# Tuning a minibinder against pantoate--beta-alanine ligase

The target is pantoate--beta-alanine ligase from Hyphomonas sp., possibly a single domain of it: RRAAGAMFAALHRASVRLSQGALPSDVRPEAEAHLLRSGFRSVDYVALVDQDTLAALPDDAPIPPGTARLLGAAWLGRTRLIDNLSVTR

The starting design is a minibinder of 90 residues: ERYRNYLRLVSRIEPGSRVLLRFSDGSRRNGVVLEKEVLSEEFPEYQIRVRDENGERYLMDLIMDVDPDGYYLIAELSDGRFVKVFLRPR

This is the structural model for those sequences.
Amino acid sequence: RRAAGAMFAALHRASVRLSQGALPSDVRPEAEAHLLRSGFRSVDYVALVDQDTLAALPDDAPIPPGTARLLGAAWLGRTRLIDNLSVTR
Amino acid sequence: ERYRNYLRLVSRIEPGSRVLLRFSDGSRRNGVVLEKEVLSEEFPEYQIRVRDENGERYLMDLIMDVDPDGYYLIAELSDGRFVKVFLRPR
């Protein structure tokens, strides 16, 4: 329960930063570190993709205007938790 | 927490359901759901197996919190790709 909230919290914090123009190359490591501090034993990914195509967005520029999708997968013990949310700029 | 649209769509997926798979390179495949399995009781996460029109089989994890319009799900394939799964009307 608490760990599931940590996944959402990490992704939500990342989404706010991305919506404000932060670079994905800065934000993804921050989200991964957030997850590890929250008790996840490892992070498979924090991925940022185009909402329509699901293709990876570039790391070295702010997300384009419109909607992107932020996904995270991480291991809590033997359980792999996956969550996602939209990011709109 | 934001499960309503996801649960609504997942409840419509069962063995025999017809789907359209849309890959990030733009390619599309019709498919039929073969199996649906609950991966976690604590977080209702589902895995489905789909056979496409060419006989290829995909094992995919359905991802929570899809578009509020409720006509597709995002899934992660076992090889790490993300795809859109569109439910075909019946």

The site is mostly beta strand. The target's Y45, A47, V49 and L71, with L54 from a neighbouring loop, form a hydrophobic patch, and D52 sits in that same loop. The target's T79 to N84 make a strand of mixed polar and nonpolar side chains, while its A4 and F8 lie on a helix.

At the outset, the binder's F82 and I74 rest on the patch, its R22 and K84 pair with the target's D52, and its D61 and E76 pair with the target's R80. A binder loop carrying I63 and M64 lies along the target's strand.

All structures and binding outcomes here are computed, and none has been measured. Each round changes the best design so far, called the incumbent, and is judged against it.

1. What does F82L do in the binder's sixth strand? Predicted affinity stays about the same, and the starting design remains the incumbent. Phenylalanine lies against the target's Y45, A47, L54 and L71, whereas leucine reaches only L54 and L71. Elsewhere the binder's K84 loses its salt bridge to the target's D52, and the binder's V66 picks up the target's L85. A smaller, branched hydrophobe seems able to cover enough of the patch.

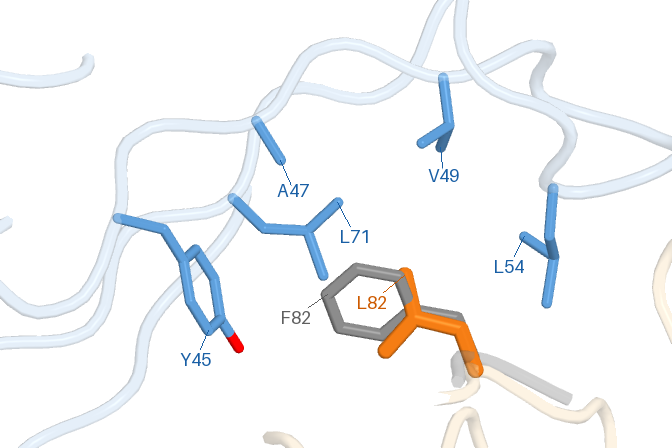
F82L beside the target's Y45, A47, V49, L54 and L71, with the old side chain in gray, the new one in orange and target residues in blue. Each close-up shows one of several predicted models, with close polar atoms joined by dashes; a bond that most other predictions lack is treated as absent in the text.

2. How does K84M fare, further along that strand? It is predicted to impair binding and is dropped. Lysine forms a salt bridge with the target's D52, hydrogen-bonds to the backbone of D52 and leans on L54. Methionine has similar reach but no charged, hydrogen-donating tip, which may be the problem. The variant cannot be placed with confidence, so its own contacts are unknown.

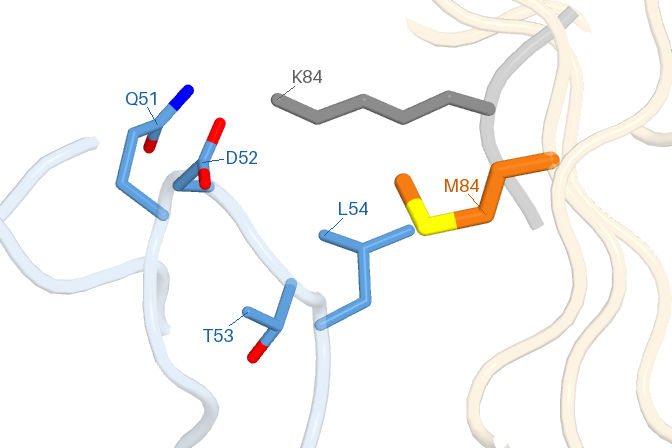
K84M, laid onto the earlier design's pose, with the target's Q51, D52, T53 and L54.

3. What happens with E76Y, in the binder's fifth strand? The calculation shows no real preference, so the incumbent stays. Glutamate packs against the target's Y45, hydrogen-bonds to it and pairs with R80. Tyrosine keeps just the packing, and the binder's salt bridges to the target's D52 also disappear. Those polar links look dispensable here, perhaps because a ring resting on a ring compensates.

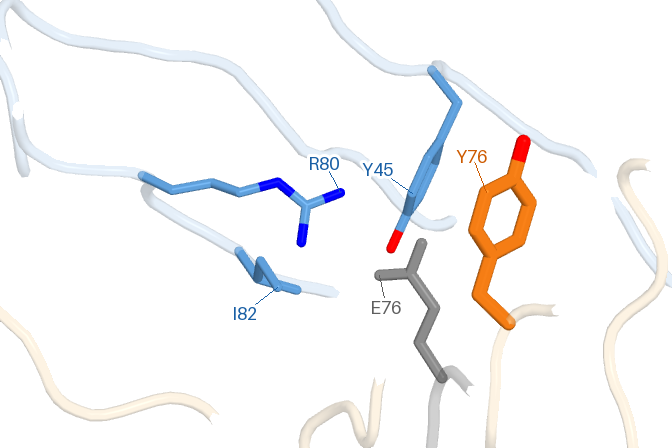
E76Y with the target's Y45, R80 and I82.

4. What comes of S24L+E76K? Predicted affinity is far lower, and the pair is discarded. The binder's loop residue S24 had touched the target's A55, and no reliable pose shows where either new side chain goes. Lysine at 76 would replace an attraction to the target's R80 with repulsion. That is a plausible cause, but the bulkier leucine could contribute too.

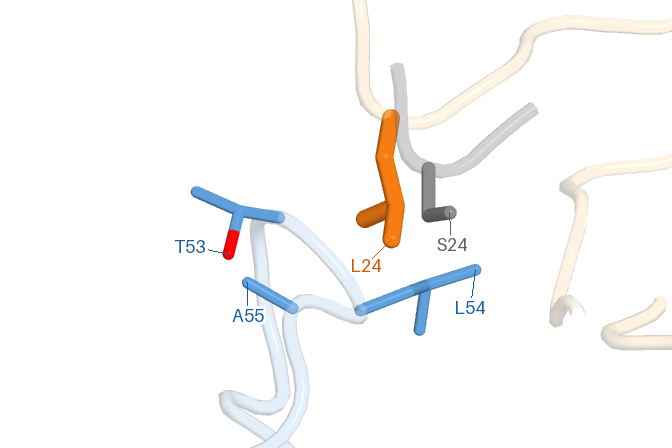
S24L with the target's T53, L54 and A55.

5. What about D65P, in the binder loop that follows M64? The modelled interface is essentially unchanged, and the change is not kept. Aspartate only grazes the target's R69 and N84, and proline only grazes N84. The loop apparently accepts a rigid residue here without getting anything from it.

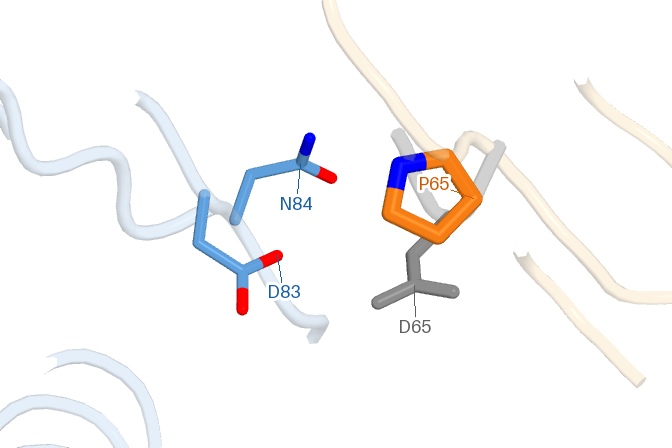
D65P with the target's D83 and N84.

6. Does S24E make a difference? Hardly any to predicted affinity, so the incumbent holds. Glutamate rests on the target's A55 as serine does. Elsewhere the binder's D65 gains a salt bridge to the target's R69, while its K84 loses the one to D52 and its I63 leaves the target's L71. Position 24 seems to have room for a longer polar side chain.

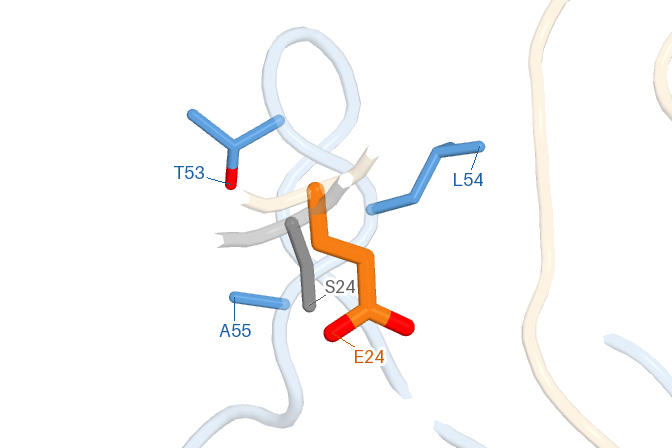
S24E with the target's T53, L54 and A55.

7. How does S24F+I63N turn out? The calculation disfavors it, and it is set aside. In the incumbent, the binder's I63 nestles against the target's L71 and I82, nonpolar neighbours that should suit asparagine poorly. Phenylalanine at 24 also brings a large ring to a spot beside the target's A55. With an uncertain pose and neither change tested alone, the cost cannot be assigned.

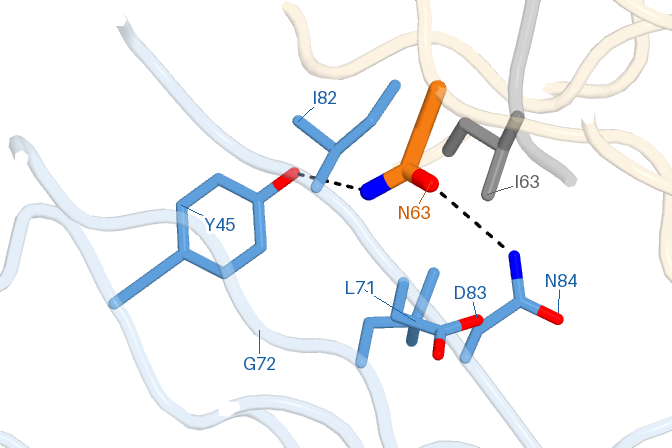
I63N with the target's Y45, L71, G72, I82, D83 and N84.

8. What is the effect of F43Q, in another binder loop? Predicted binding is about level, and the incumbent is retained. Phenylalanine touches the target's A4 and L81. Glutamine keeps L81, and the binder's adjacent E42 gains a hydrogen bond to the target's T79. The ring appears replaceable, possibly because the new polar contact offsets the lost packing.

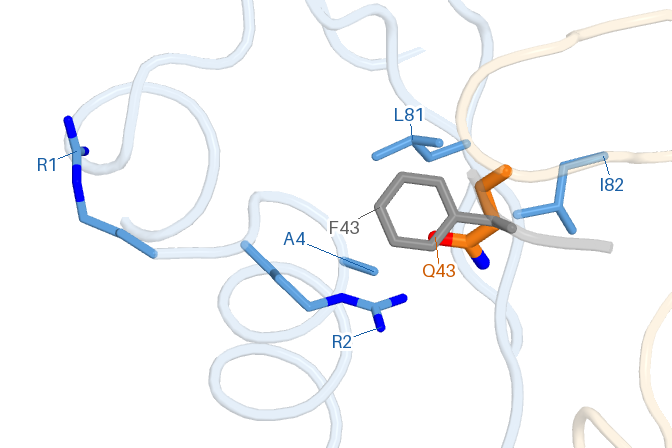
F43Q with the target's R1, R2, A4, L81 and I82.

9. Where does E42D+D65R leave the design? At roughly the same predicted affinity, so neither change is adopted. The binder's residue 42 goes from brushing the target's R1 to brushing T79. Arginine at 65 puts a positive charge near the target's R69, but the binder's D67 forms a salt bridge with R69, which may balance the repulsion.

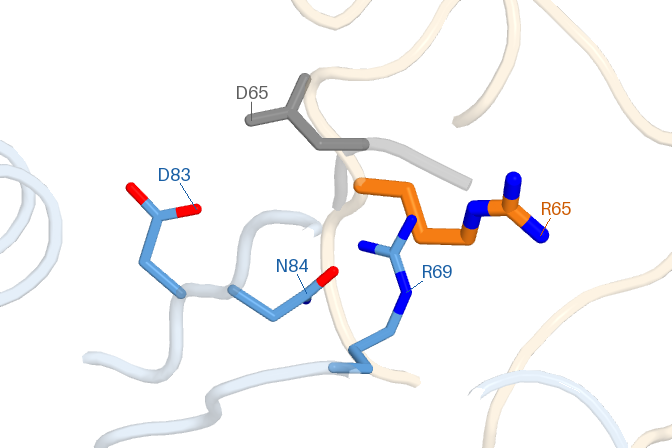
D65R with the target's R69, D83 and N84.

10. How does the sixth strand respond to F82M? The modelled interface deteriorates, and F82 stays. No trustworthy pose emerges to compare with phenylalanine's hold on the target's Y45, A47, L54 and L71. Since leucine is tolerated, losing the ring cannot be the whole explanation. Methionine's slim, flexible chain may fill the patch less firmly than either.

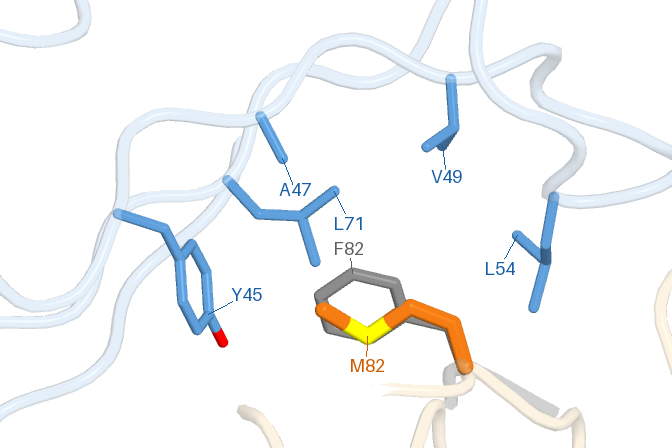
F82M with the target's Y45, A47, V49, L54 and L71.

11. What does I74W bring to the fifth strand? No appreciable shift in predicted binding, and it is not carried forward. Isoleucine touches the target's L54, while tryptophan spreads across V49, Q51, L54, R69 and L71. However, the binder's F43 leaves the target's A4, its I63 leaves I82, and its K84 loses the salt bridge to D52. The large ring seems to buy local packing at the expense of fit elsewhere.

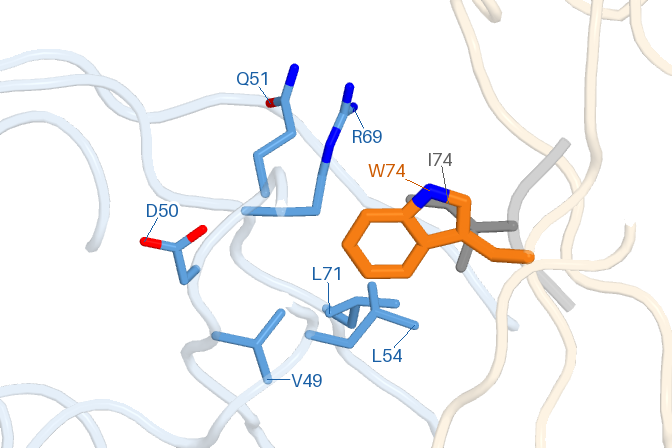
I74W with the target's V49, D50, Q51, L54, R69 and L71.

12. And F43L+K84I? This pair is predicted to impair binding and is dropped, with its pose left in doubt. Leucine shrinks the side chain that meets the target's A4 and L81, and isoleucine cannot make lysine's polar bonds to D52. Suspicion falls on K84I, given rounds 2 and 8, though it is not isolated. Several neutral variants lose the K84 salt bridge, so lysine's bond to the target backbone may matter more.

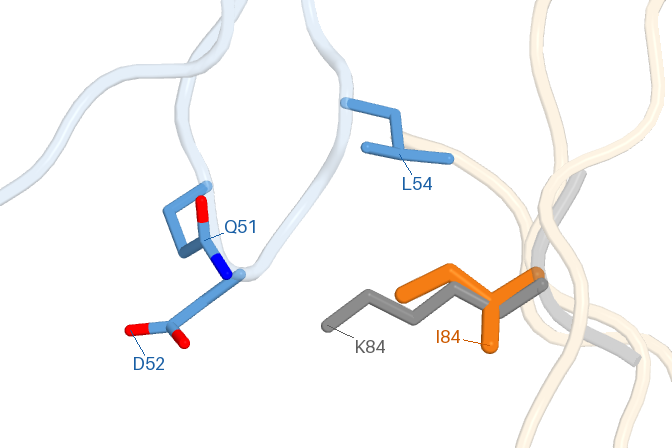
K84I with the target's Q51, D52 and L54.

13. What follows from the loop change D65N? Predicted affinity is higher, and this design becomes the incumbent. Where aspartate scarcely meets the target, asparagine hydrogen-bonds to the target's D83 and to the backbone of N84, and its own backbone bonds to N84 as well. Proline and arginine also remove the negative charge, without benefit, so the likely advantage is a short amide that can both donate and accept hydrogen bonds.

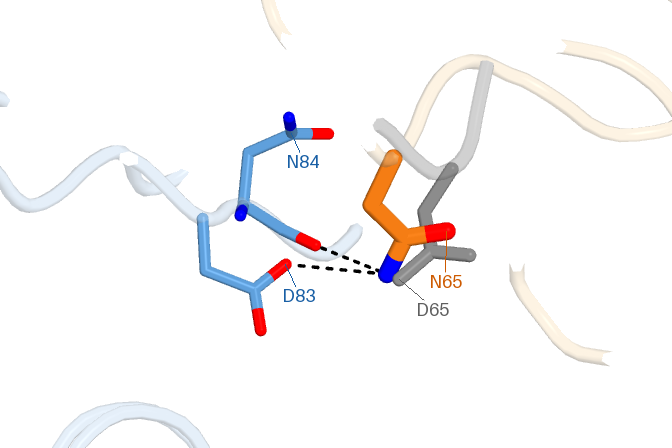
D65N with the target's D83 and N84.

14. How does M64K fare next door? It is predicted to improve binding and joins D65N in the incumbent. By this stage methionine makes only glancing contact with the target's I82. Lysine hydrogen-bonds to the backbone of I82, and its own backbone bonds to the target's N84, a link that the binder's N65 gives up. The binder's E45 also bonds to the target's I82 backbone, its D61 packs on I82, and its F43 reaches the target's L76. The binder seems to settle more closely along the strand.

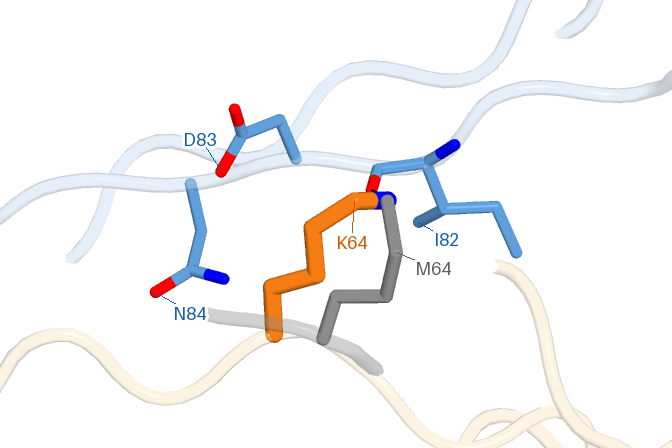
M64K with the target's I82, D83 and N84.

15. What does F82M do in this new background? It is disfavored by the calculation again and is left out. This time there is a pose to read: phenylalanine covers the target's Y45, A47, V49, L54 and L71, and methionine misses A47 and V49. Thinner coverage probably contributes, although leucine covered little in round 1 at no cost, so shape or flexibility may count too.

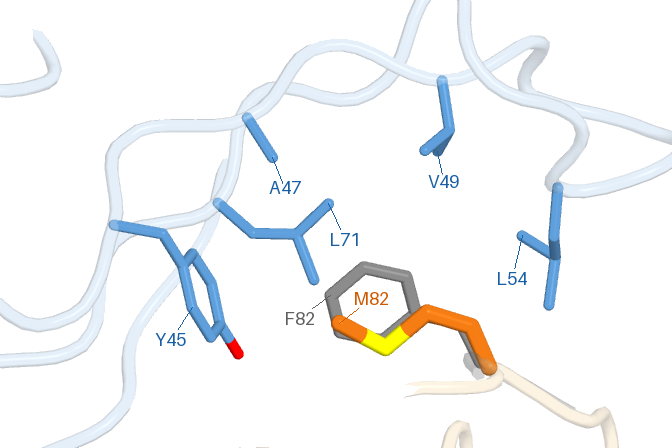
F82M in the design carrying M64K+D65N, with the target's Y45, A47, V49, L54 and L71.

16. What is the result of I74R? The modelled interface deteriorates sharply, and the incumbent stands. Isoleucine rests on the target's L54, and the arginine variant has no dependable pose. Tryptophan is accepted here, so size is an unlikely culprit. More probably, a positive charge is unwelcome beside the hydrophobic patch and the target's R69.

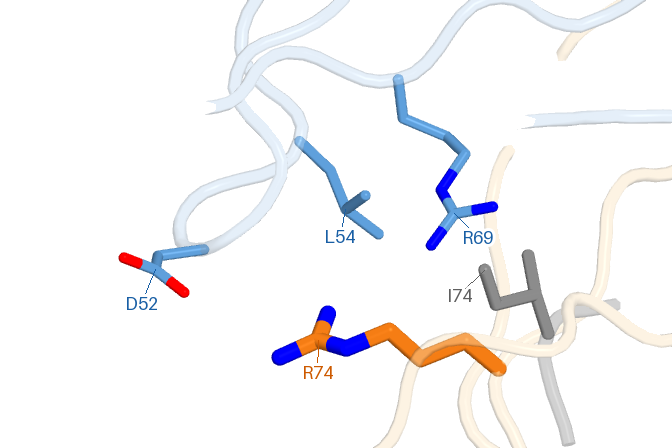
I74R with the target's D52, L54 and R69.

17. How do the loop changes V66S+Y71T play out? The calculation favors them, and both pass into the incumbent. The binder's residue 66 skims the target's N84 as valine, and F8 and N84 as serine, while its residue 71 has no consistent contact either way. The binder's K84 gains packing on the target's D52, but the F43 and E45 contacts from round 14 vanish, as does the salt bridge from the binder's D61 to the target's R80. These contacts do not explain the gain, and neither change can take sole credit.

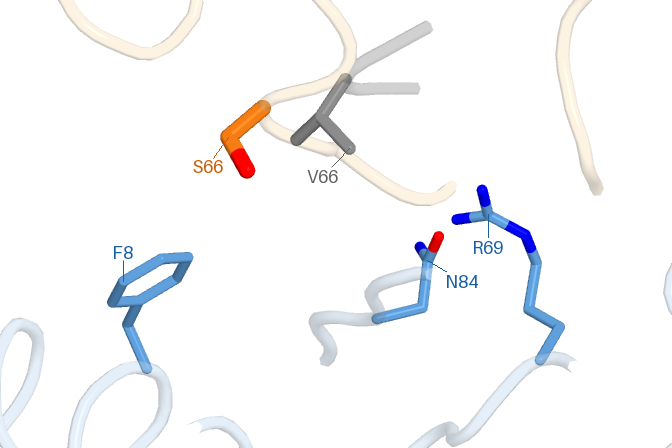
V66S with the target's F8, R69 and N84.

18. What about G31A, in the binder's second strand? Predicted affinity is higher, making this the new incumbent. Neither glycine nor alanine holds any steady contact with the target. Yet the binder's F43 returns to the target's L76, its E45 to the backbone of I82, and its D61 to R80. Alanine restricts the backbone more than glycine does, so it may act indirectly by steadying the fold.

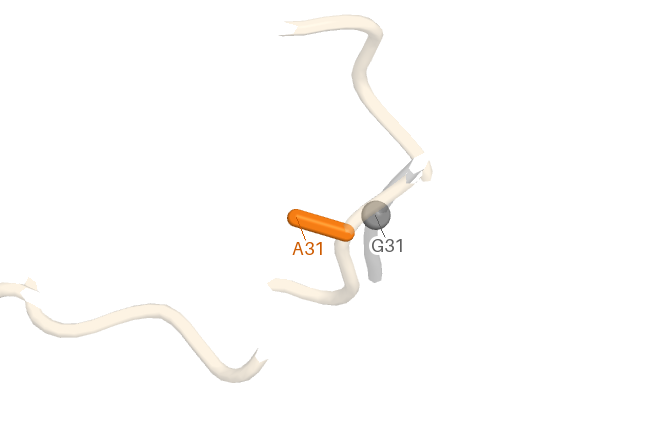
G31A, with no target residue close enough to be drawn.

19. What does E42D do by itself? It is predicted to impair binding, so E42 stays. Glutamate just brushes the target's R1, and the shorter aspartate keeps no regular contact. Further off, the binder's E45 loses its bond to the target's I82 backbone, its D61 leaves I82, and its K64 loses a backbone-to-backbone bond with N84. A shift in the loop may loosen the fit along the strand. The same change passes unnoticed in round 9, but with D65R and in an earlier background.

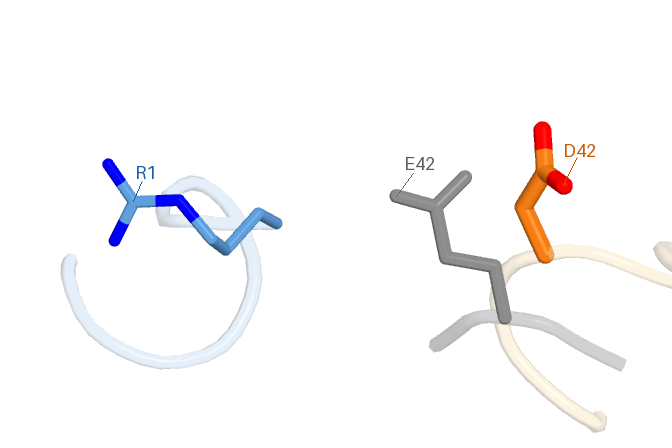
E42D with the target's R1.

The best design overall comes from round 18 and carries G31A+M64K+D65N+V66S+Y71T. Its predicted affinity is far higher than that of the start, and its interface is modelled with confidence.

Its sequence is: ERYRNYLRLVSRIEPGSRVLLRFSDGSRRNAVVLEKEVLSEEFPEYQIRVRDENGERYLMDLIKNSDPDGTYLIAELSDGRFVKVFLRPR

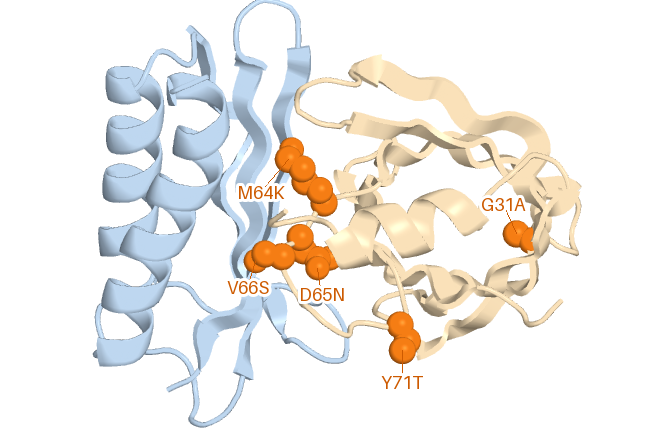
The whole final complex, with the target in pale blue, the binder in pale orange and the side chains that differ from the start as orange spheres.

So what does this target want from a binder? Along the target's I82 to N84, the predictions favor hydrogen-bonding residues in the facing loop: lysine at binder position 64 and asparagine at 65, although N65 ends up simply packing on N84. Beside them, I63 supplies nonpolar packing, and E45 and D61 reach the target's I82 backbone and R80.

On the hydrophobic patch, the predictions favor phenylalanine at binder position 82, with leucine tolerated in the starting design, and a hydrophobe such as isoleucine or tryptophan at 74. At 84 they favor lysine, which in the final model bonds to the backbone of the target's Q51 and D52. Positions 24, 43 and 76 each accept an alternative without gain. With little or no direct contact, alanine at 31 and the S66 and T71 pair are also favored.

The predictions argue against methionine at 82, arginine at 74, a nonpolar replacement at 84 and, in the final background, aspartate at 42. They also disfavor S24L+E76K and S24F+I63N, though only as pairs.